Side-chain changes in a minibinder against a DUF7736 domain-containing protein

The starting design is a 66-residue minibinder that lays four strands and a terminal loop against a largely helical surface of its target, a DUF7736 domain-containing protein.

The target sequence is: MSEEMTQMPFETHGVLSATTGILMGDILALYHVVSYLLDRPAYTHELVHYGKGVRAALLTCHPELPSEATSENWKQVRDREIQKWGDTMELDPALKGVLADDKDPVSTLREMGFGGAVITVDLKLS

The starting binder sequence is: RRRFRRRPIQKQRDVIRMIDEDGRRGFLIFDAVGFKDERERESAEIFIYKEIDGRRRLIARYPFGF

Predicted starting complex, target first:
Amino acid sequence: MSEEMTQMPFETHGVLSATTGILMGDILALYHVVSYLLDRPAYTHELVHYGKGVRAALLTCHPELPSEATSENWKQVRDREIQKWGDTMELDPALKGVLADDKDPVSTLREMGFGGAVITVDLKLS
Amino acid sequence: RRRFRRRPIQKQRDVIRMIDEDGRRGFLIFDAVGFKDERERESAEIFIYKEIDGRRRLIARYPFGF
Repeated sequence: MSEEMTQMPFETHGVLSATTGILMGDILALYHVVSYLLDRPAYTHELVHYGKGVRAALLTCHPELPSEATSENWKQVRDREIQKWGDTMELDPALKGVLADDKDPVSTLREMGFGGAVITVDLKLS
Repeated sequence: RRRFRRRPIQKQRDVIRMIDEDGRRGFLIFDAVGFKDERERESAEIFIYKEIDGRRRLIARYPFGF
């Protein structure tokens, strides 16, 4: 999976979910986008932790994407962008791993306030 | 007063095995839940549960939005 992620297109609605903050389709498409920017599978809490950074990075490399949508207009925004880019689109290769750091998913849990003695053994994201 | 009912329309779950400071084994459970309300507005939230000795407790929730 991860070895071929740079060659596979992303669901356009997943990219739009990340740039607008409005869930526009299957949330797994959003995990795919966030995982690309982390260069590893994202865990669920990391969608929260990295969300603003993902949005900012996407809009920096793809300033033509919408940065906003509302609960009332999101379908029109989604459909417009799909007409423009297709159901899938490629992301700038510079985005791969752009948010990667030495932190593991357990350290981000601690930063979010769950930092008791969590001794994480395995995460089942793959 | 402005609360609209919402229903879940999708769910994704992560589970992390944990050991607390007392040495008790348990799990952190993360649900990413997509909702649709009565006005067709969509939102998502992440719910975090802690489960120790088979007892599950909601310990946090985060609106999903950037």

All structures and effects described here come from computational prediction, and none from measurement. On the binder's first strand, Gln10 hydrogen-bonds to the target backbone at Gly25 and Ile27, and Asp14 to target Thr44. Binder Phe30 and Ile46, on the second and third strands, also meet Thr44. The fourth strand lies against target Phe114, while binder Phe64 and Phe66 reach the target's helices from the terminal loop. Each variant is made from the best design so far, the incumbent, and compared with it.

Isoleucine in place of Glu42, with methionine in place of Ile46, is predicted to improve binding. Both lie on the third strand. Position 42 keeps its contact with target Trp74 and adds Ile22, plausibly a better partner for a nonpolar side chain, while the methionine adds target His45 to Thr44 and Val48. The pair is carried forward.

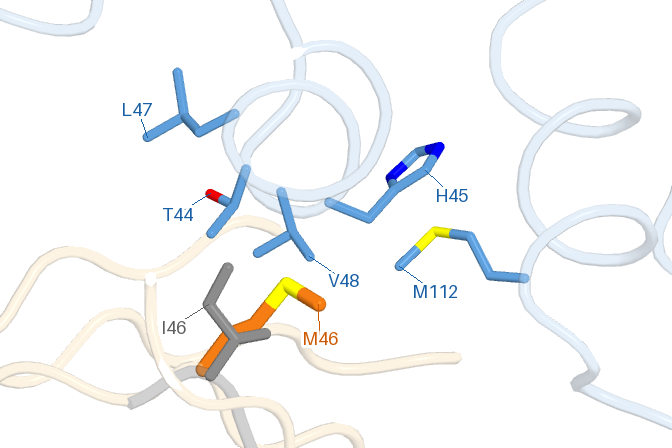
Methionine in place of binder Ile46 near target Thr44, His45 and Val48, with the old side chain gray, the new one orange and target residues blue. Only one of the repeated predictions is pictured each time, with dashes for its possible hydrogen bonds; the text follows the consensus of the predictions, so the two can differ.

Arginine in place of Glu40 is predicted to be deleterious. The third-strand glutamate only grazes target Ser71 and Trp74, and the variant cannot be placed reliably, so no contacts explain the cost of reversing this charge.

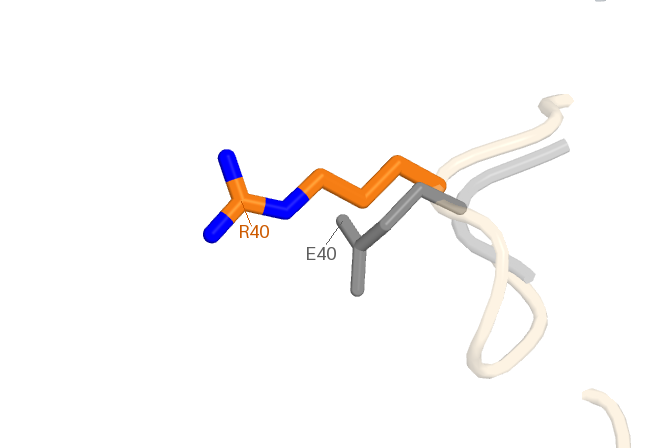
Arginine in place of binder Glu40, with no target residue near enough to draw.

Valine in place of Tyr62 is expected to reduce affinity. From the fourth strand, the tyrosine rests against target Val48 and Met112 and hydrogen-bonds to the Met112 backbone. Valine trades these for target Phe114, which binder Ile59 ceases to touch. The losses appear to outweigh a new salt bridge between binder Glu40 and target Lys75.

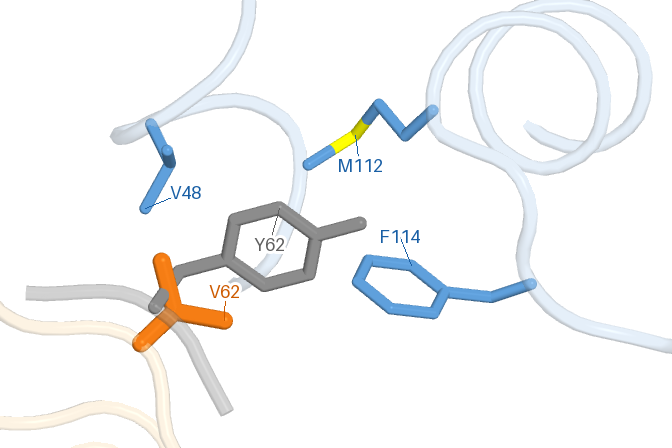
Valine in place of binder Tyr62, beside target Val48, Met112 and Phe114.

A variant with tyrosine in place of Ala32, phenylalanine in place of Glu40 and histidine in place of Ile42 is predicted to impair binding. In the incumbent, Ile42 meets target Ile22 and Trp74, while the other two residues only skirt the target. The rings may be hard to accommodate, but the modelled arrangement is too uncertain to identify a cause.

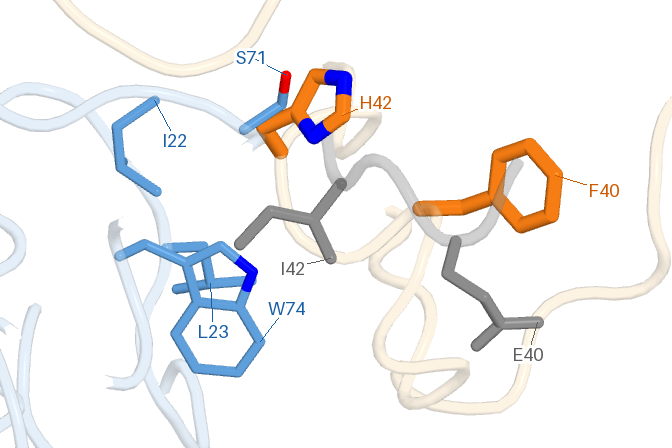
Histidine and phenylalanine in place of binder Ile42 and Glu40, with target Ile22, Leu23, Ser71 and Trp74.

With glutamate in place of Lys36, arginine in place of Ile42 and leucine in place of Ala44, predicted binding is improved. Arg42 stays against target Trp74, hydrogen-bonds to the Leu23 backbone and forms a main-chain bond with Ser71. Leu44 offers target Leu23 a larger nonpolar surface, Glu36 brushes Trp74, and binder Glu40 gains a salt bridge to target Lys75. Any of these could contribute, and all three changes enter the incumbent.

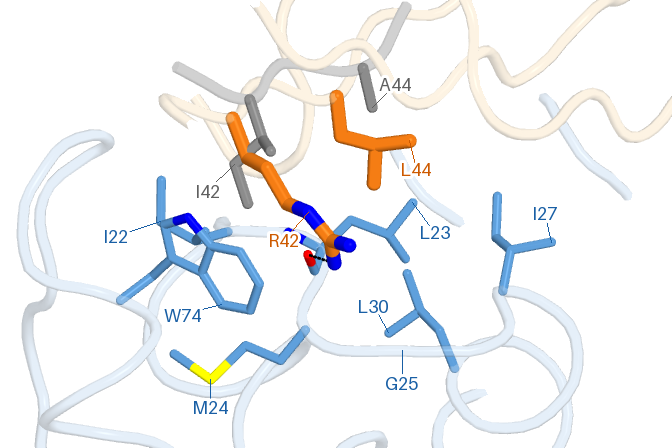
Arginine and leucine in place of binder Ile42 and Ala44, with target Ile22, Leu23, Ile27 and Trp74.

Isoleucine in place of Met46, a return to the starting residue, is predicted to be beneficial and is retained. It gives up target His45 but keeps Thr44 and Val48, and binder Phe66 gains target Thr20. The stiffer, branched side chain may fit better, which suggests that the first variant owed its advantage to position 42.

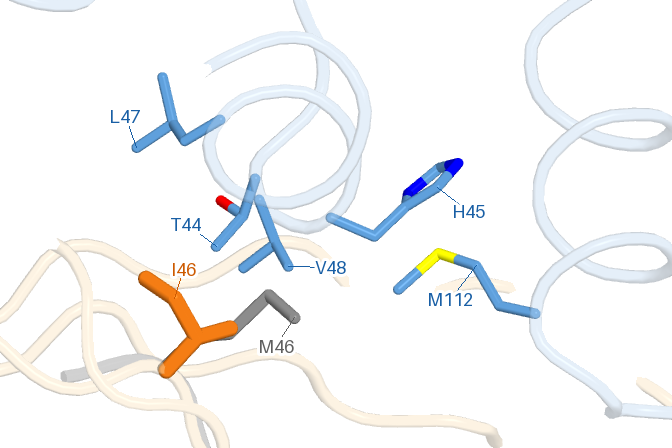
Isoleucine in place of binder Met46, near target Thr44, His45 and Val48.

Lysine in place of Asp14, isoleucine in place of Leu44 and aspartate in place of Phe64 are together expected to reduce affinity sharply. Lys14 loses the hydrogen bonds to target Thr44 and lies against Tyr31 instead. Asp64 keeps none of the ring's contacts with target Gly21, Leu30 and Leu47, a nonpolar patch ill suited to a carboxylate. Ile44 preserves contact with target Leu23 and Ile27, so the other two changes are the likelier causes.

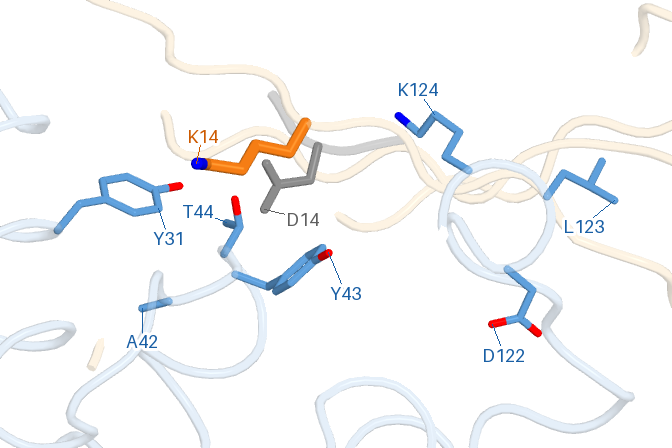
Lysine in place of binder Asp14, with target Tyr31, Tyr43 and Thr44.

Serine in place of Asp31, combined with phenylalanine in place of Arg42, is predicted to be strongly deleterious. Position 31, on the second strand, is marginal to target Thr44 in either form. Phe42 touches target Leu23 and Trp74 but lacks the hydrogen bonds that Arg42 makes to Leu23 and Ser71, which points to position 42 without isolating it.

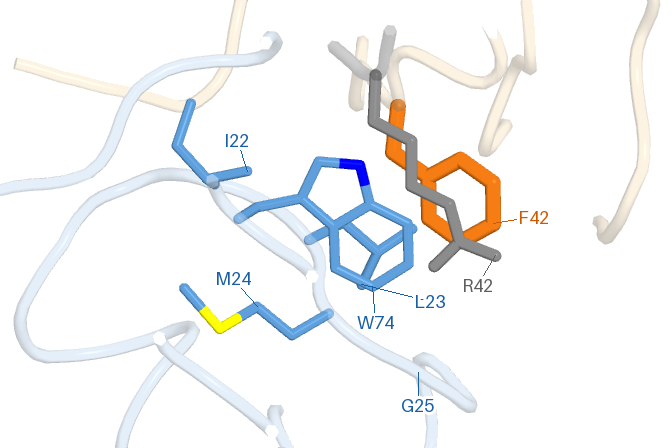
Phenylalanine in place of binder Arg42, beside target Leu23 and Trp74.

Lysine in place of Gln12, glutamate in place of Arg13 and tyrosine in place of Phe27 leave predicted binding essentially unchanged. Lysine lies along target Leu28 and Tyr31 much as glutamine does, and neither of the other new residues engages the target consistently. The incumbent stands.

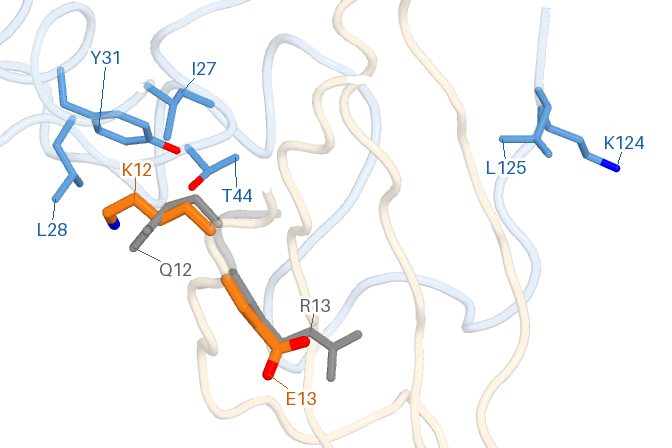
Lysine and glutamate in place of binder Gln12 and Arg13, with target Leu28, Tyr31 and Thr44.

Leucine in place of Asp31 is predicted to be neutral and is not kept. Both residues scarcely reach target Thr44, and binder Gln10 exchanges a hydrogen bond to target Gly25 for one to Asp26. The binder's aspartate thus seems dispensable, further implicating Phe42 in the earlier paired variant.

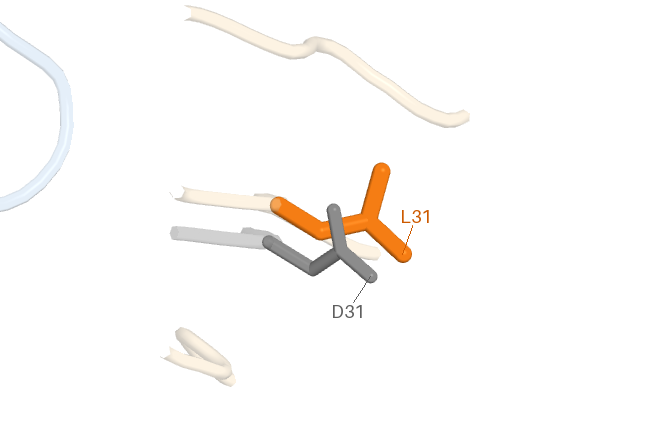
Leucine in place of binder Asp31, with no target residue close enough to show.

With methionine in place of Glu40 and tryptophan in place of Arg42, predicted binding is reduced. Met40 forfeits the salt bridge to target Lys75 and a backbone hydrogen bond to Trp74. Trp42 spreads over target Leu23, Met24, Gly25 and Trp74 without the arginine's hydrogen bonds. Broader packing apparently fails to make up for the polar interactions.

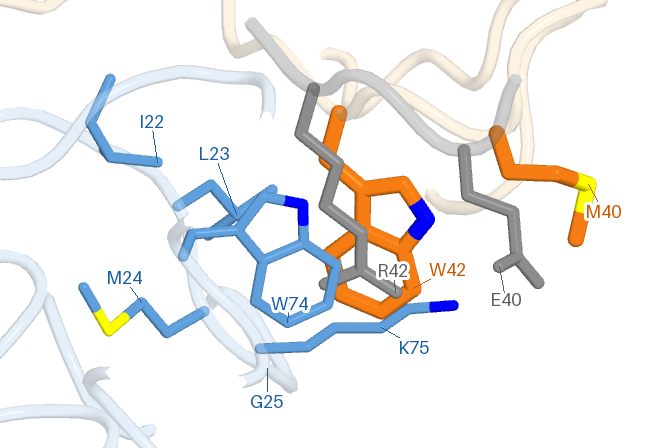
Tryptophan and methionine in place of binder Arg42 and Glu40, near target Leu23, Trp74 and Lys75.

Arginine in place of Gln12, with valine in place of both Ile16 and Ile48, is expected to leave affinity about the same. Arg12 keeps target Leu28 and Tyr31 and adds a hydrogen bond to the Ser126 backbone. Binder position 16 shifts from target Thr120 to Leu109, and position 48 still meets target Phe114. These differences may be minor or may cancel, and none is adopted.

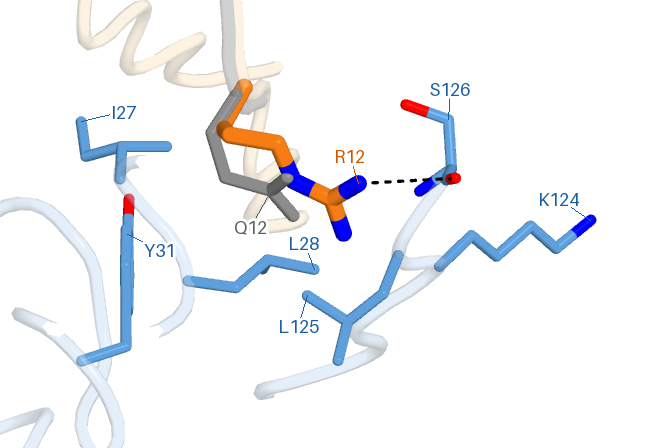
Arginine in place of binder Gln12, with target Leu28, Tyr31 and Ser126.

Glutamate in place of Asp31 has no appreciable effect on predicted binding. The longer acid remains at the fringe of target Thr44 and gains no partner, so the incumbent keeps aspartate.

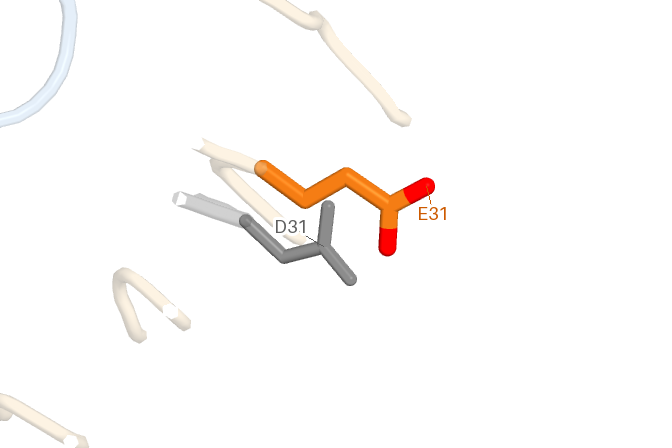
Glutamate in place of binder Asp31, with no target residue within drawing range.

Proline in place of Arg13, valine in place of Phe30 and histidine in place of Phe66 are predicted to impair binding severely. His66 loses the phenylalanine's hold on target Thr20, Gly21, Gly51, Lys52 and Arg55. Val30 retains target Thr44 and His45 but falls short of Leu109. Proline may distort the first strand, where Gln10 loses its hydrogen bonds to the target backbone. The three effects cannot be separated.

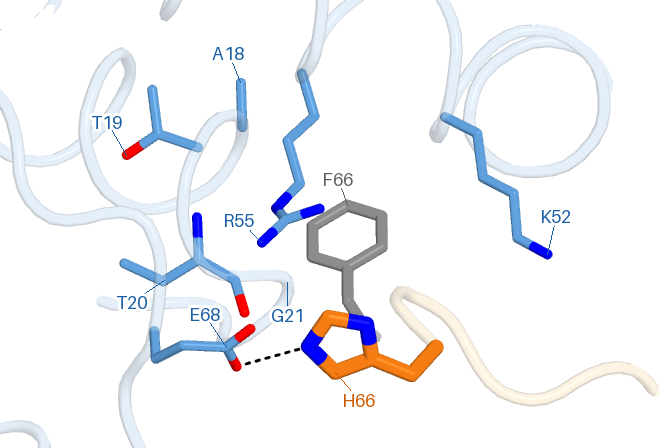
Histidine in place of binder Phe66, among target Thr20, Gly21, Lys52 and Arg55.

Leucine in place of Val15, together with glutamate in place of Arg17, is predicted to be neutral. The original first-strand residues only skim the target's C-terminal stretch, between Ile119 and Leu125, and their replacements make no lasting contact. Little seems to be at stake, and the incumbent remains.

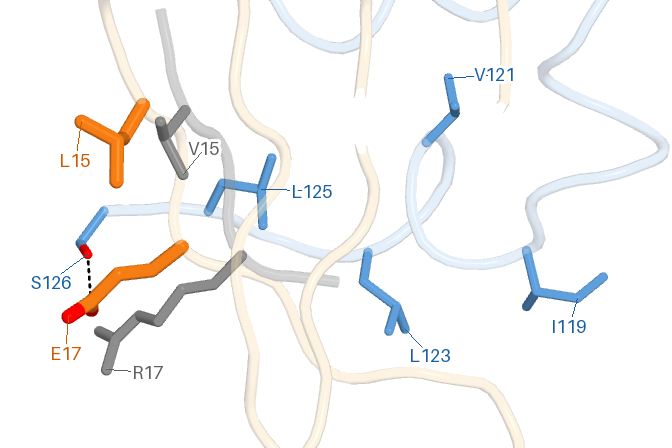
Glutamate and leucine in place of binder Arg17 and Val15, with target Ile119, Val121, Leu123 and Leu125.

Aspartate in place of Val15, alanine in place of Gly34 and valine in place of Tyr62 are expected to enhance affinity, and all are carried forward. Asp15 lightly touches target Tyr43, and the methyl group of Ala34, on the second strand, reaches target Ile27. Val62 now keeps target Val48 and Met112 while adding Phe114. Elsewhere, binder Gln10 bonds to target Asp26 instead of Gly25, and Arg42 loses its bond to target Leu23. Since Val62 alone was predicted to be deleterious in an earlier incumbent, either its fit depends on the surrounding sequence or its companions outweigh its cost.

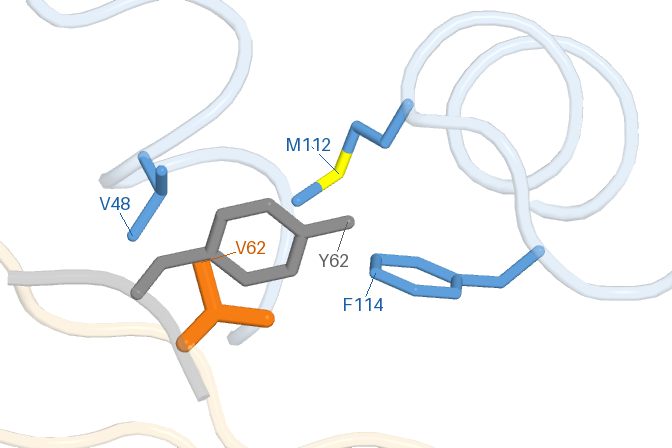
Valine in place of binder Tyr62, with target Val48, Met112 and Phe114.

Serine in place of Asp15 leaves predicted binding about level and is not retained. Serine is just as peripheral to target Tyr43, although binder Met18 loses contact with target Val118. A negative charge at position 15 therefore seems unnecessary for the preceding gain.

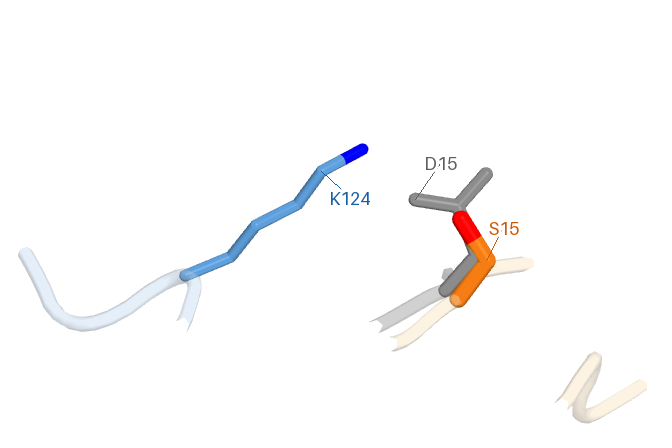
Serine in place of binder Asp15, near target Lys124.

Histidine in place of Gly65 is predicted to be highly deleterious. Either residue makes only glancing contact with target Gly21, so the local contacts do not explain the result. Glycine may permit a backbone conformation between Phe64 and Phe66 that histidine disfavors. Distant contacts also shift, with binder Met18, Leu28 and Leu44 losing target Val118, Leu109 and Leu23, respectively.

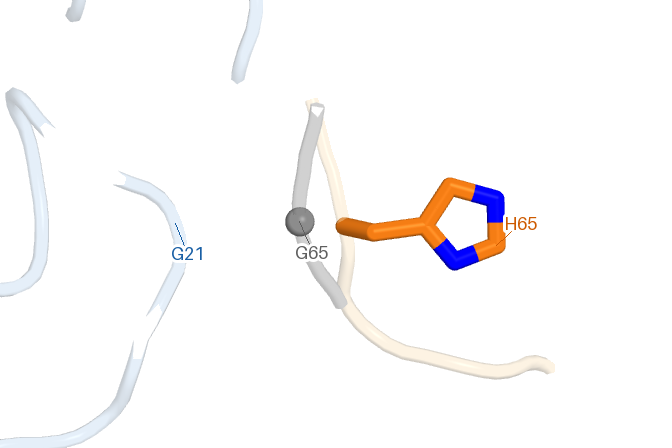
Histidine in place of binder Gly65, beside target Gly21.

The best design overall differs from the start by Asp15, Ala34, Glu36, Arg42, Leu44 and Val62. Its predicted binding is greatly improved, and its interface is modelled with confidence.

Its sequence is: RRRFRRRPIQKQRDDIRMIDEDGRRGFLIFDAVAFEDERERRSLEIFIYKEIDGRRRLIARVPFGF

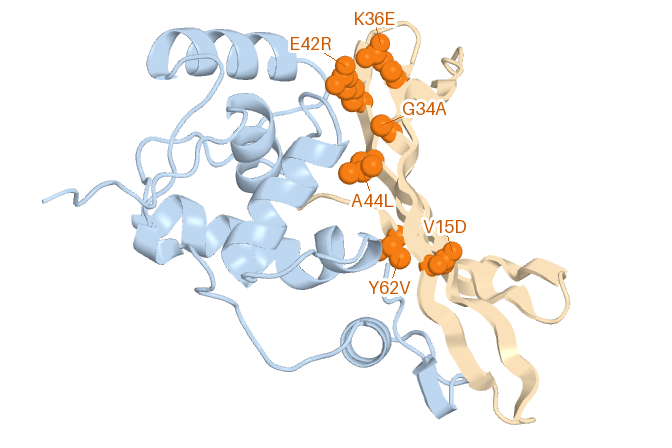
The final complex, with the target pale blue, the binder pale orange and side chains that differ from the start as orange spheres.

Against this target, the predictions favor a nonpolar binder face bordered by specific polar contacts. At its center, binder Phe30 and a branched Ile46, preferred to methionine, cover target Thr44. Binder Ala34 and Leu44 meet target Ile27, and a hydrophobic residue at position 62, whose best size may depend on context, meets target Val48 and Met112. In the terminal loop, the favored arrangement is Phe64 against target Leu30 and Leu47, Phe66 between target Thr20 and Arg55, and glycine linking them. The favored polar residues are Gln10 near target Asp26, Asp14 bonded to target Thr44, Glu40 paired with target Lys75, and Arg42 against target Trp74.

The predictions argue most directly against histidine at binder position 65 and arginine at 40. Evidence from combined changes also discourages aromatic residues at 42, lysine at 14, proline at 13, a smaller residue at 30 and polar replacements for the loop phenylalanines. Binder positions 12, 15, 17, 27 and 31 appear tolerant of several of the substitutions tried, and offer the most room for variation at little predicted cost.